The target was an ANR family transcriptional regulator from Enterobacterales, possibly a single domain of it.

Target sequence: MSQGMSVKRNVRNIRYYYVAEAAAIAESFGEYERAGKLWLKASRLSRRQINAEWSEHRSQFCHSVLRNGWS

Starting minibinder sequence: LEALKELLSKVPGNEELLSKVEKAEELEENAEDDDDLDAVTRQAIKTEEAATKLLASIDDPELARKIRRFFSSFFFFIFMFVRRRRRRRRSQ

A model of the two together, with the target as the first chain:
Amino acid sequence: MSQGMSVKRNVRNIRYYYVAEAAAIAESFGEYERAGKLWLKASRLSRRQINAEWSEHRSQFCHSVLRNGWS
Amino acid sequence: LEALKELLSKVPGNEELLSKVEKAEELEENAEDDDDLDAVTRQAIKTEEAATKLLASIDDPELARKIRRFFSSFFFFIFMFVRRRRRRRRSQ
């Protein structure tokens, strides 16, 4: 029972970093549409405002690359 | 950083962006605790905003792609650096 509260917080943090790492990898391969979507998902999973802000800005950058043809 | 300076040498407004990149690298070098890592991340966000603005002003598509490639690598490194430092603390 006490174990469950600590595990739930760690699971959300793990989910955030799992999705964010997948987003970063997709971005590094030039898959900007997929990376942008993954960064938005990461933003929704984040518990800390700084992580949400980072993820939102990464998504915005990915969409700018697509919109402006910088790929 | 020297490669970026060369790429930006003829782009108006490059000094502000270069200053932000240099500050991010300094914060990264000196980072010790979680507050320092947050400061690195906040500086990287400011740098991204400046980079996106500057890239939008560039008419040369090959130059824009080269500058974008630098920043994609830069942001990837910062994310992984911050991630590794926080993960190391938690495993203790």

All structures and changes in binding described here were predicted by computation, and none was measured.

## Mutant 1: L55->M, R68->N

Relative to the starting design, L55->M with R68->N gave a better predicted binder. In binder helix 3, M55 kept the leucine's contact with target W70 but not with F61. In helix 4, N68 retained the arginine's hydrogen bonds to target Y32 and the W70 backbone and still lay against V65 and W70, while giving up packing against Y32 and F61. Binder A64 also gained contact with W70. A compact amide apparently sufficed for these polar bonds, although neither substitution could be credited alone. This mutant became the working design.

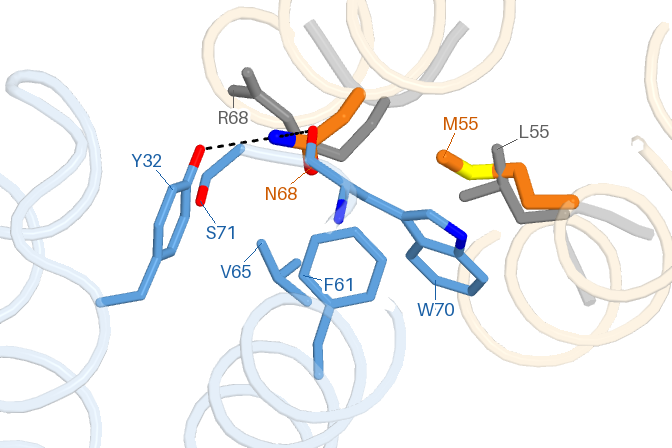
Binder R68->N and L55->M near target Y32, F61, V65 and W70, with old side chains in gray, new ones in orange and target residues in blue. In every panel, a dashed line is a polar contact in that particular model; a bond that most other predictions lack is treated as absent in the text.

## Mutant 2: D38->H, E48->Y

The effect of D38->H and E48->Y on predicted binding was strongly detrimental. In helix 3, binder D38 had formed a salt bridge with target R48 and touched I50, whereas histidine made only a hydrogen bond to R48. Binder Y48 lay against target H57 and F61 and hydrogen-bonded to their backbone, replacing the glutamate's bond to H57. The lost charge pair was a plausible cause, but the tyrosine may have contributed. Both were discarded.

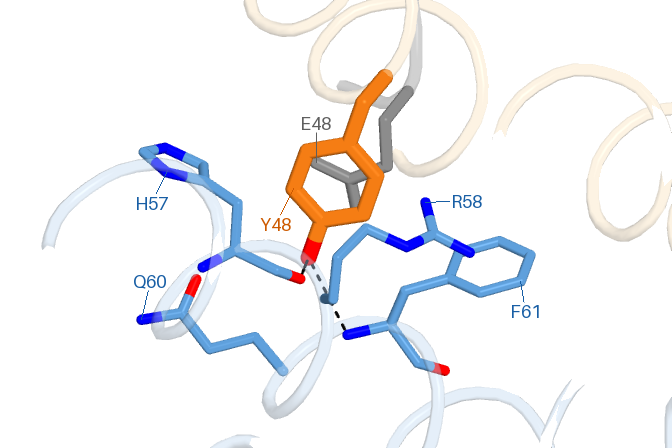
Binder E48->Y beside target H57, R58, Q60 and F61.

## Mutant 3: N68->Y

When N68->Y was examined, predicted binding was greatly diminished. The tyrosine kept the hydrogen bond to target Y32 and added packing against Y32 and F61, but lost the bond to the W70 backbone. Binder S72 also lost its hydrogen bond to Y32. The rigid ring seemingly disrupted polar contacts worth more than the surface it added. N68 was retained.

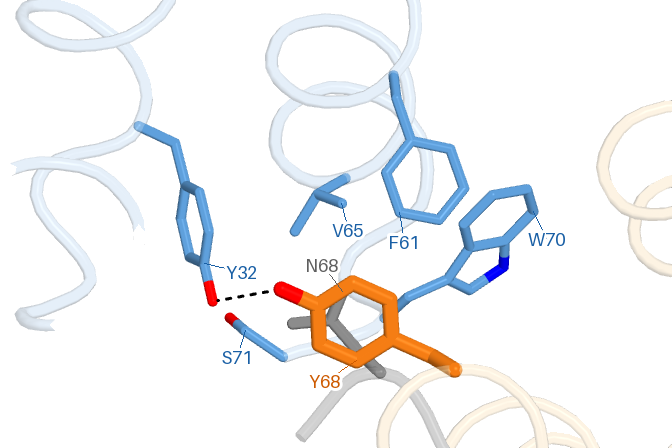
Binder N68->Y among target Y32, F61, V65 and W70.

## Mutant 4: R90->T

The R90->T mutant was evaluated, and the predicted change was inconsequential. Binder R90, at the end of helix 4, had only grazed target N13, and threonine made no lasting contact. The position probably lay too far out to matter, and the working design was unchanged.

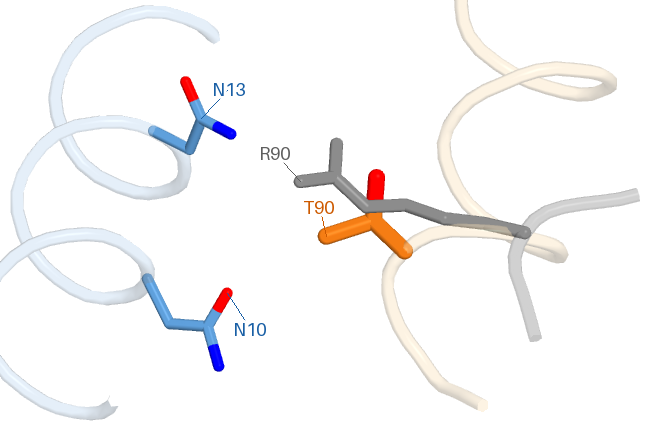
Binder R90->T near target N10 and N13.

## Mutant 5: T52->V

Upon T52->V, the complex was predicted to form more readily. Binder T52 in helix 3 had only brushed target F61, S64 and W70, whereas valine settled against F61 and W70. Binder E48 also gained packing with target H57, and binder F75 with F61. Valine resembles threonine in shape but has a methyl in place of the hydroxyl, which likely suited the two aromatic rings. V52 entered the working design.

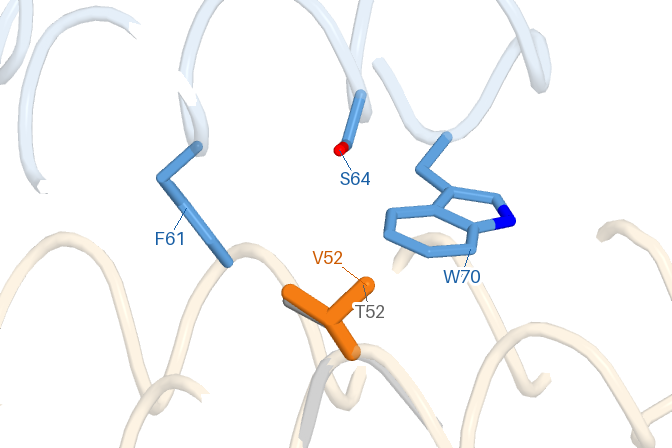
Binder T52->V facing target F61, S64 and W70.

## Mutant 6: E48->I, E49->K, S72->G

Together, E48->I, E49->K and S72->G made a better predicted binder than the working design. Binder I48 gave up a hydrogen bond to target H57 and a salt bridge with R58, instead fitting against W54, H57, R58 and F61. K49 touched H57 as the glutamate had. In helix 4, G72 lost the serine's hydrogen bond to target Y32, and binder F75 lost contact with F61. Nonpolar coverage of this largely aromatic patch may have outweighed the lost bonds, but the individual effects were unresolved. All three were carried forward.

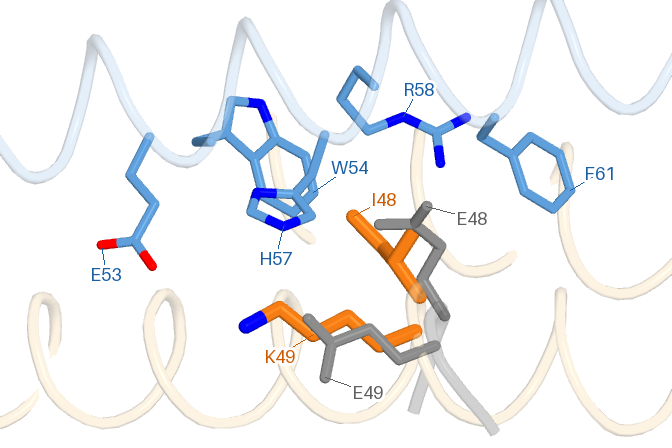
Binder E48->I and E49->K alongside target E53, W54, H57, R58 and F61.

## Mutant 7: D38->E, F79->L

The combination of D38->E and F79->L had a strongly unfavorable effect on computed binding. Binder E38 kept its charge and its contact with target I50, yet formed no salt bridge with R48. In helix 4, binder F79 had nestled among target Y17, A20, E21, A24, W39 and W54, whereas leucine only skimmed A24. Binder I48 also lost target H57. Either the missing charge pair or the underfilled pocket could have been responsible, and neither substitution was kept.

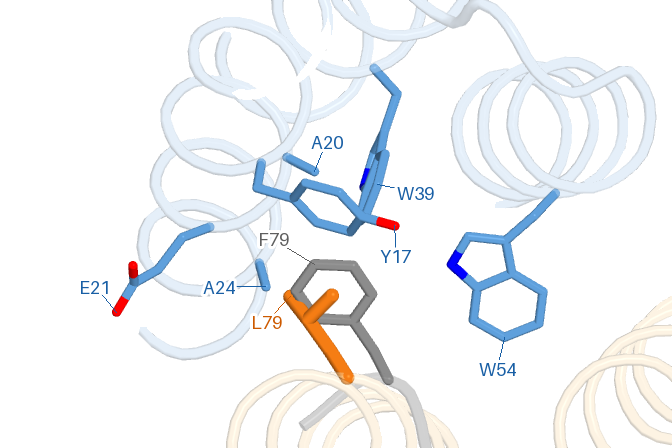
Binder F79->L at the site formed by target Y17, A20, E21, A24, W39 and W54.

## Mutant 8: D38->A

With D38->A tested alone, modelled binding was diminished. Alanine could not pair with target R48 and scarcely reached I50. This isolated a contribution from the aspartate, most likely through its salt bridge, and D38 was retained.

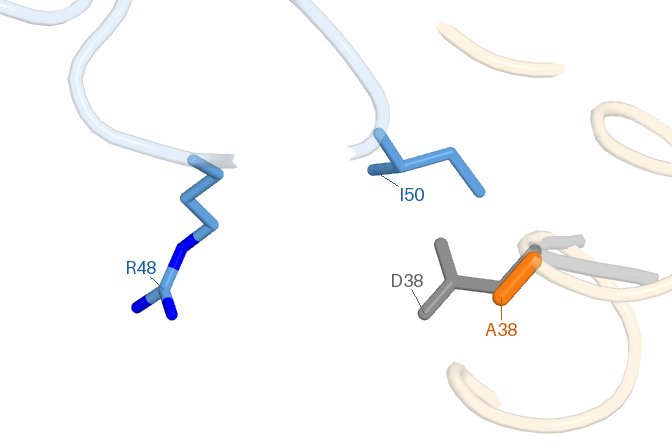
Binder D38->A next to target R48 and I50.

## Mutant 9: D38->N, K49->A, R65->L

The mutant carrying D38->N, K49->A and R65->L was assessed, and the predicted result was highly detrimental. Previously, binder D38 had paired with target R48, K49 had touched H57, and R65 in helix 4 had rested against W70 and S71. The mutant could not be placed reliably on the target, so its contacts were unknown. Neutralizing D38 was one plausible factor among three lost charges. The working design stood.

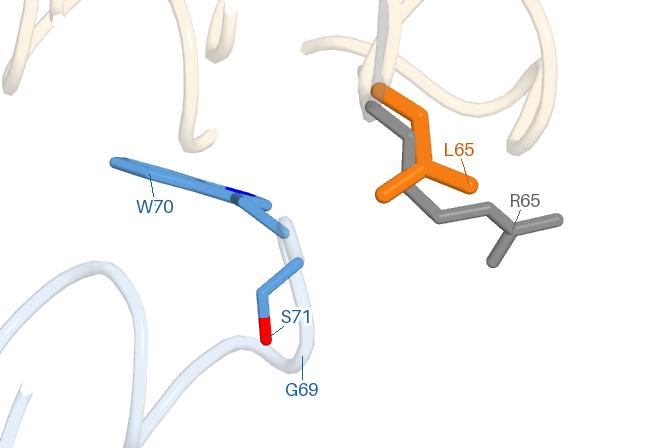
Binder R65->L near target G69, W70 and S71, with the mutant laid onto the earlier design's pose.

## Mutant 10: N68->R, F79->Y

After N68->R and F79->Y, the complex was predicted to form less readily. Restored binder R68 kept both hydrogen bonds and regained packing against target Y32 and F61. Binder Y79 held target A20, W39 and W54 but lost Y17, E21 and A24, and binder I48 lost R58. The added hydroxyl may have fitted the pocket poorly, though the arginine could also have been costly. Neither was adopted.

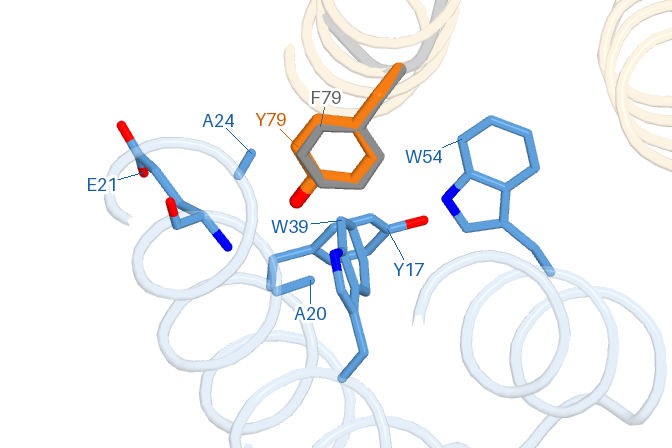
Binder F79->Y among target Y17, A20, E21, A24, W39 and W54.

## Mutant 11: R65->Y

Compared with the working design, R65->Y gave a much poorer predicted binder. Binder R65 had lain against W70 and S71 in the target's terminal loop, whereas tyrosine contacted only S71. A long, flexible, positive side chain probably suited the tryptophan and the nearby chain end better than a rigid, neutral ring. R65 was kept.

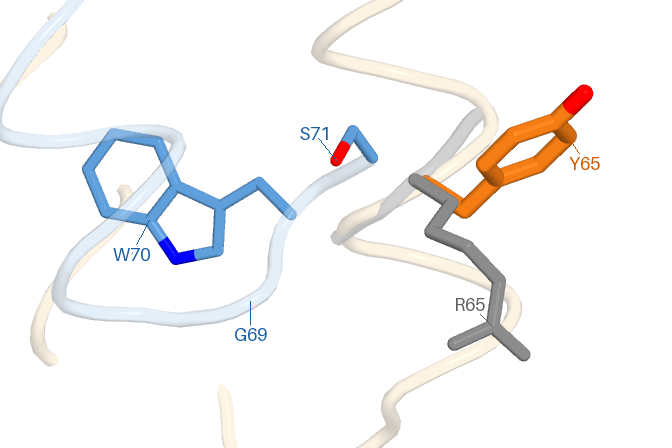
Binder R65->Y beside target G69, W70 and S71.

## Mutant 12: G72->R, F76->Y

The joint effect of G72->R and F76->Y on predicted binding was neutral. Binder R72 reached target E27 and S28, where glycine had made no persistent contact. One turn along helix 4, Y76 kept the phenylalanine's contact with target A24 and added S28. The extra contacts brought no evident benefit, and neither substitution was taken up.

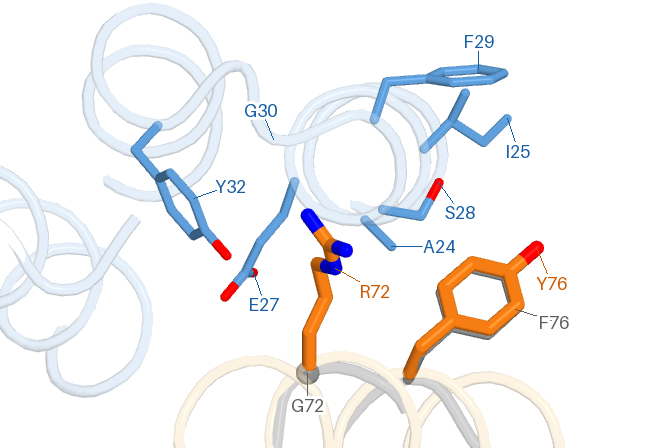
Binder F76->Y and G72->R near target A24, E27, S28 and Y32.

## Mutant 13: G72->R

When G72->R was examined alone, computed binding was essentially unaffected. The arginine again lay against target E27 and S28, without forming a salt bridge. Contact at this edge may merely have offset the cost of ordering a flexible side chain. G72 remained.

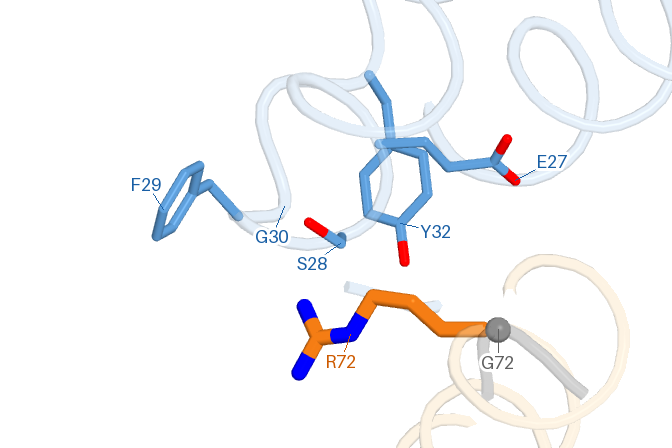
Binder G72->R next to target E27, S28 and Y32.

## Mutant 14: D38->W, A44->M

Evaluation of D38->W with A44->M showed a large predicted loss of binding. Binder D38 had engaged target R48 and I50, and binder A44 in helix 3 had sat against W54. No dependable arrangement of the mutant complex emerged. Tryptophan removed the negative charge and methionine may have crowded target W54, but both explanations were inferences. The pair was rejected.

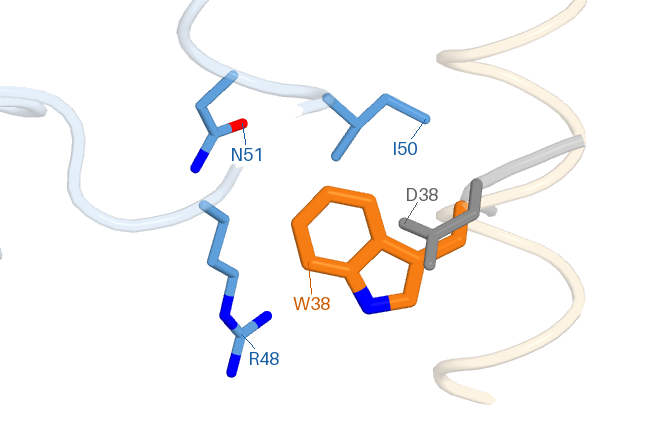
Binder D38->W near target R48, I50 and N51.

## Mutant 15: T41->M, A44->K, F76->Y

With T41->M, A44->K and F76->Y, the complex was predicted to form far less readily. Each new residue kept its predecessor's target partners: I50 and W54 for M41, W54 for K44, and A24 for Y76. However, binder D38 lost target I50, and binder I48 lost H57 and R58. Since Y76 had been tolerated in mutant 12, the longer side chains at 41 and 44 were the likelier cause, perhaps by wedging helix 3 away from the target. None was retained.

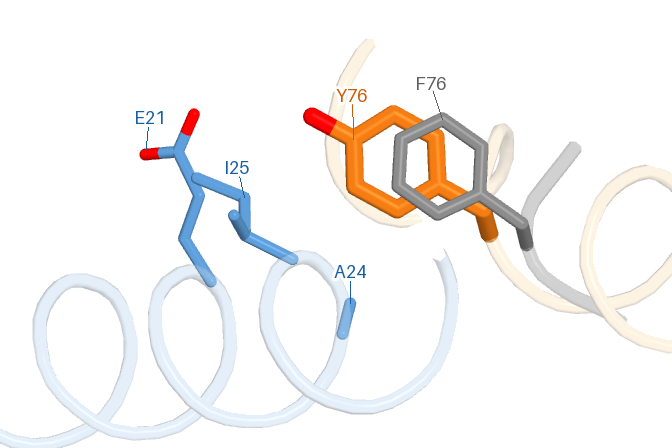
Binder F76->Y beside target E21, A24 and I25.

## Mutant 16: R42->A, I48->G, R65->K

Relative to the working design, R42->A, I48->G and R65->K yielded an equivalent predicted binder. In helix 3, A42 retained only marginal contact with target I50, and G48 with H57 and F61, while K65 preserved the contacts with target W70 and S71. Binder D38 lost I50 and K49 lost H57, but binder V52 gained S64 and W70, and F75 regained F61. This repacking may have compensated, showing that I48 was not indispensable. The working design was unchanged.

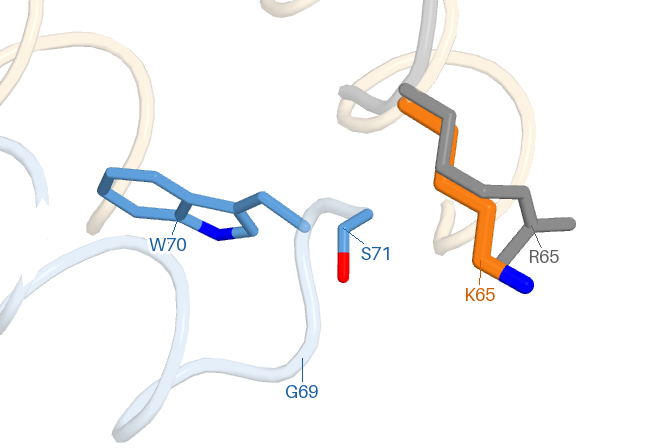
Binder R65->K beside target G69, W70 and S71.

## Mutant 17: R65->K, G72->R

The effect of R65->K with G72->R on modelled binding was neutral. Lysine lay against target W70 and S71 as arginine had, consistent with a preference for a long, basic side chain there. Binder R72 once more touched target E27 and S28 without apparent gain. Neither was carried forward.

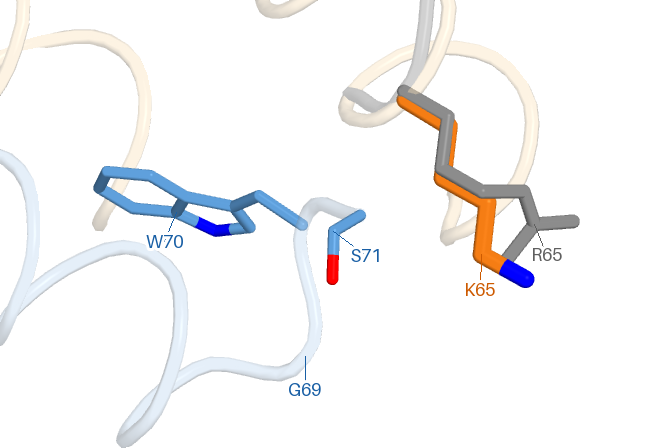
Binder R65->K near target G69, W70 and S71.

## Mutant 18: R65->K, F76->Y

When R65->K was paired with F76->Y, predicted binding stayed about the same. Binder K65 maintained contact with target W70 and S71, and binder Y76 with A24. Both conservative substitutions appeared to reproduce the existing interactions, and neither was adopted.

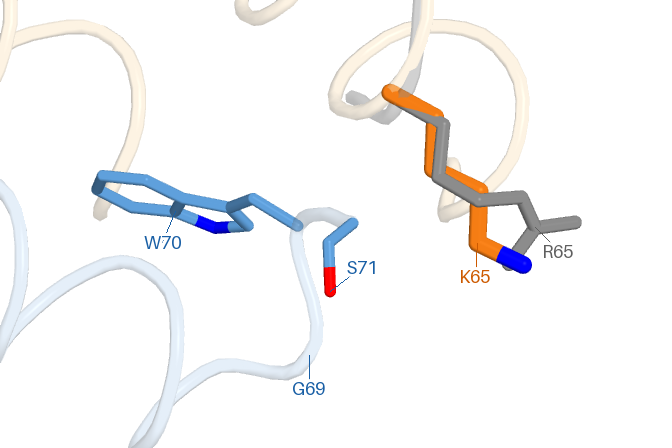
Binder R65->K alongside target G69, W70 and S71.

## Final design

The best design was mutant 6, which carried E48->I, E49->K, T52->V, L55->M, R68->N and S72->G. It was predicted to bind far better than the starting design, through a confidently modelled interface.

Final sequence: LEALKELLSKVPGNEELLSKVEKAEELEENAEDDDDLDAVTRQAIKTIKAAVKLMASIDDPELARKINRFFGSFFFFIFMFVRRRRRRRRSQ

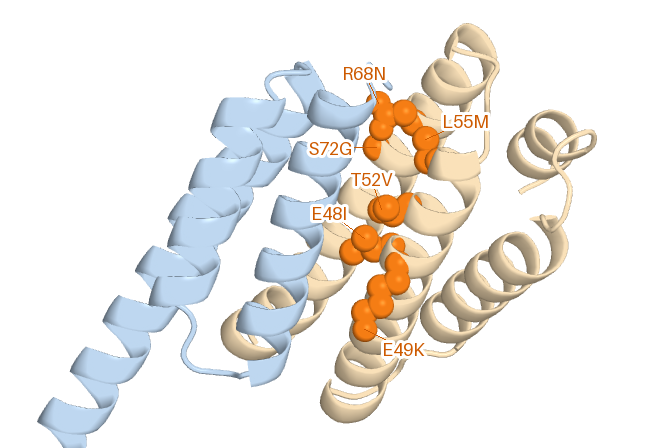
The whole final complex, with the target in pale blue, the binder in pale orange and the side chains that differ from the start as orange spheres.

## Preferences of the target

The predictions favored nonpolar packing by binder helices 3 and 4, supported by a few well-placed polar groups. In helix 3, they favored aspartate at 38 opposite target R48, and every mutant that replaced it fared worse, even with glutamate. Small residues at 41 and 44 appeared to suit target I50 and W54, with binder I45 covering W54 and H57. Valine was preferred to threonine at 52 against target F61. I48 and M55 extended this nonpolar face, although both were introduced alongside other substitutions.

In helix 4, the predictions favored arginine or lysine at 65 against target W70, and asparagine at 68 for hydrogen bonds to target Y32 and the W70 backbone. Phenylalanine at 79 best filled the pocket around target A20, W39 and W54, although its replacements were never tested alone. Binder F75 against target W54 and R58, and the salt bridge from binder R83 to target E21, completed the core but were not varied. Binder positions 72, 76 and 90 tolerated the substitutions tried.

The predictions argued against losing the salt bridge at binder position 38, placing tyrosine at 65 or 68, enlarging 44, or replacing F79. Added contacts alone were no guarantee of better predicted binding, particularly when they displaced existing hydrogen bonds.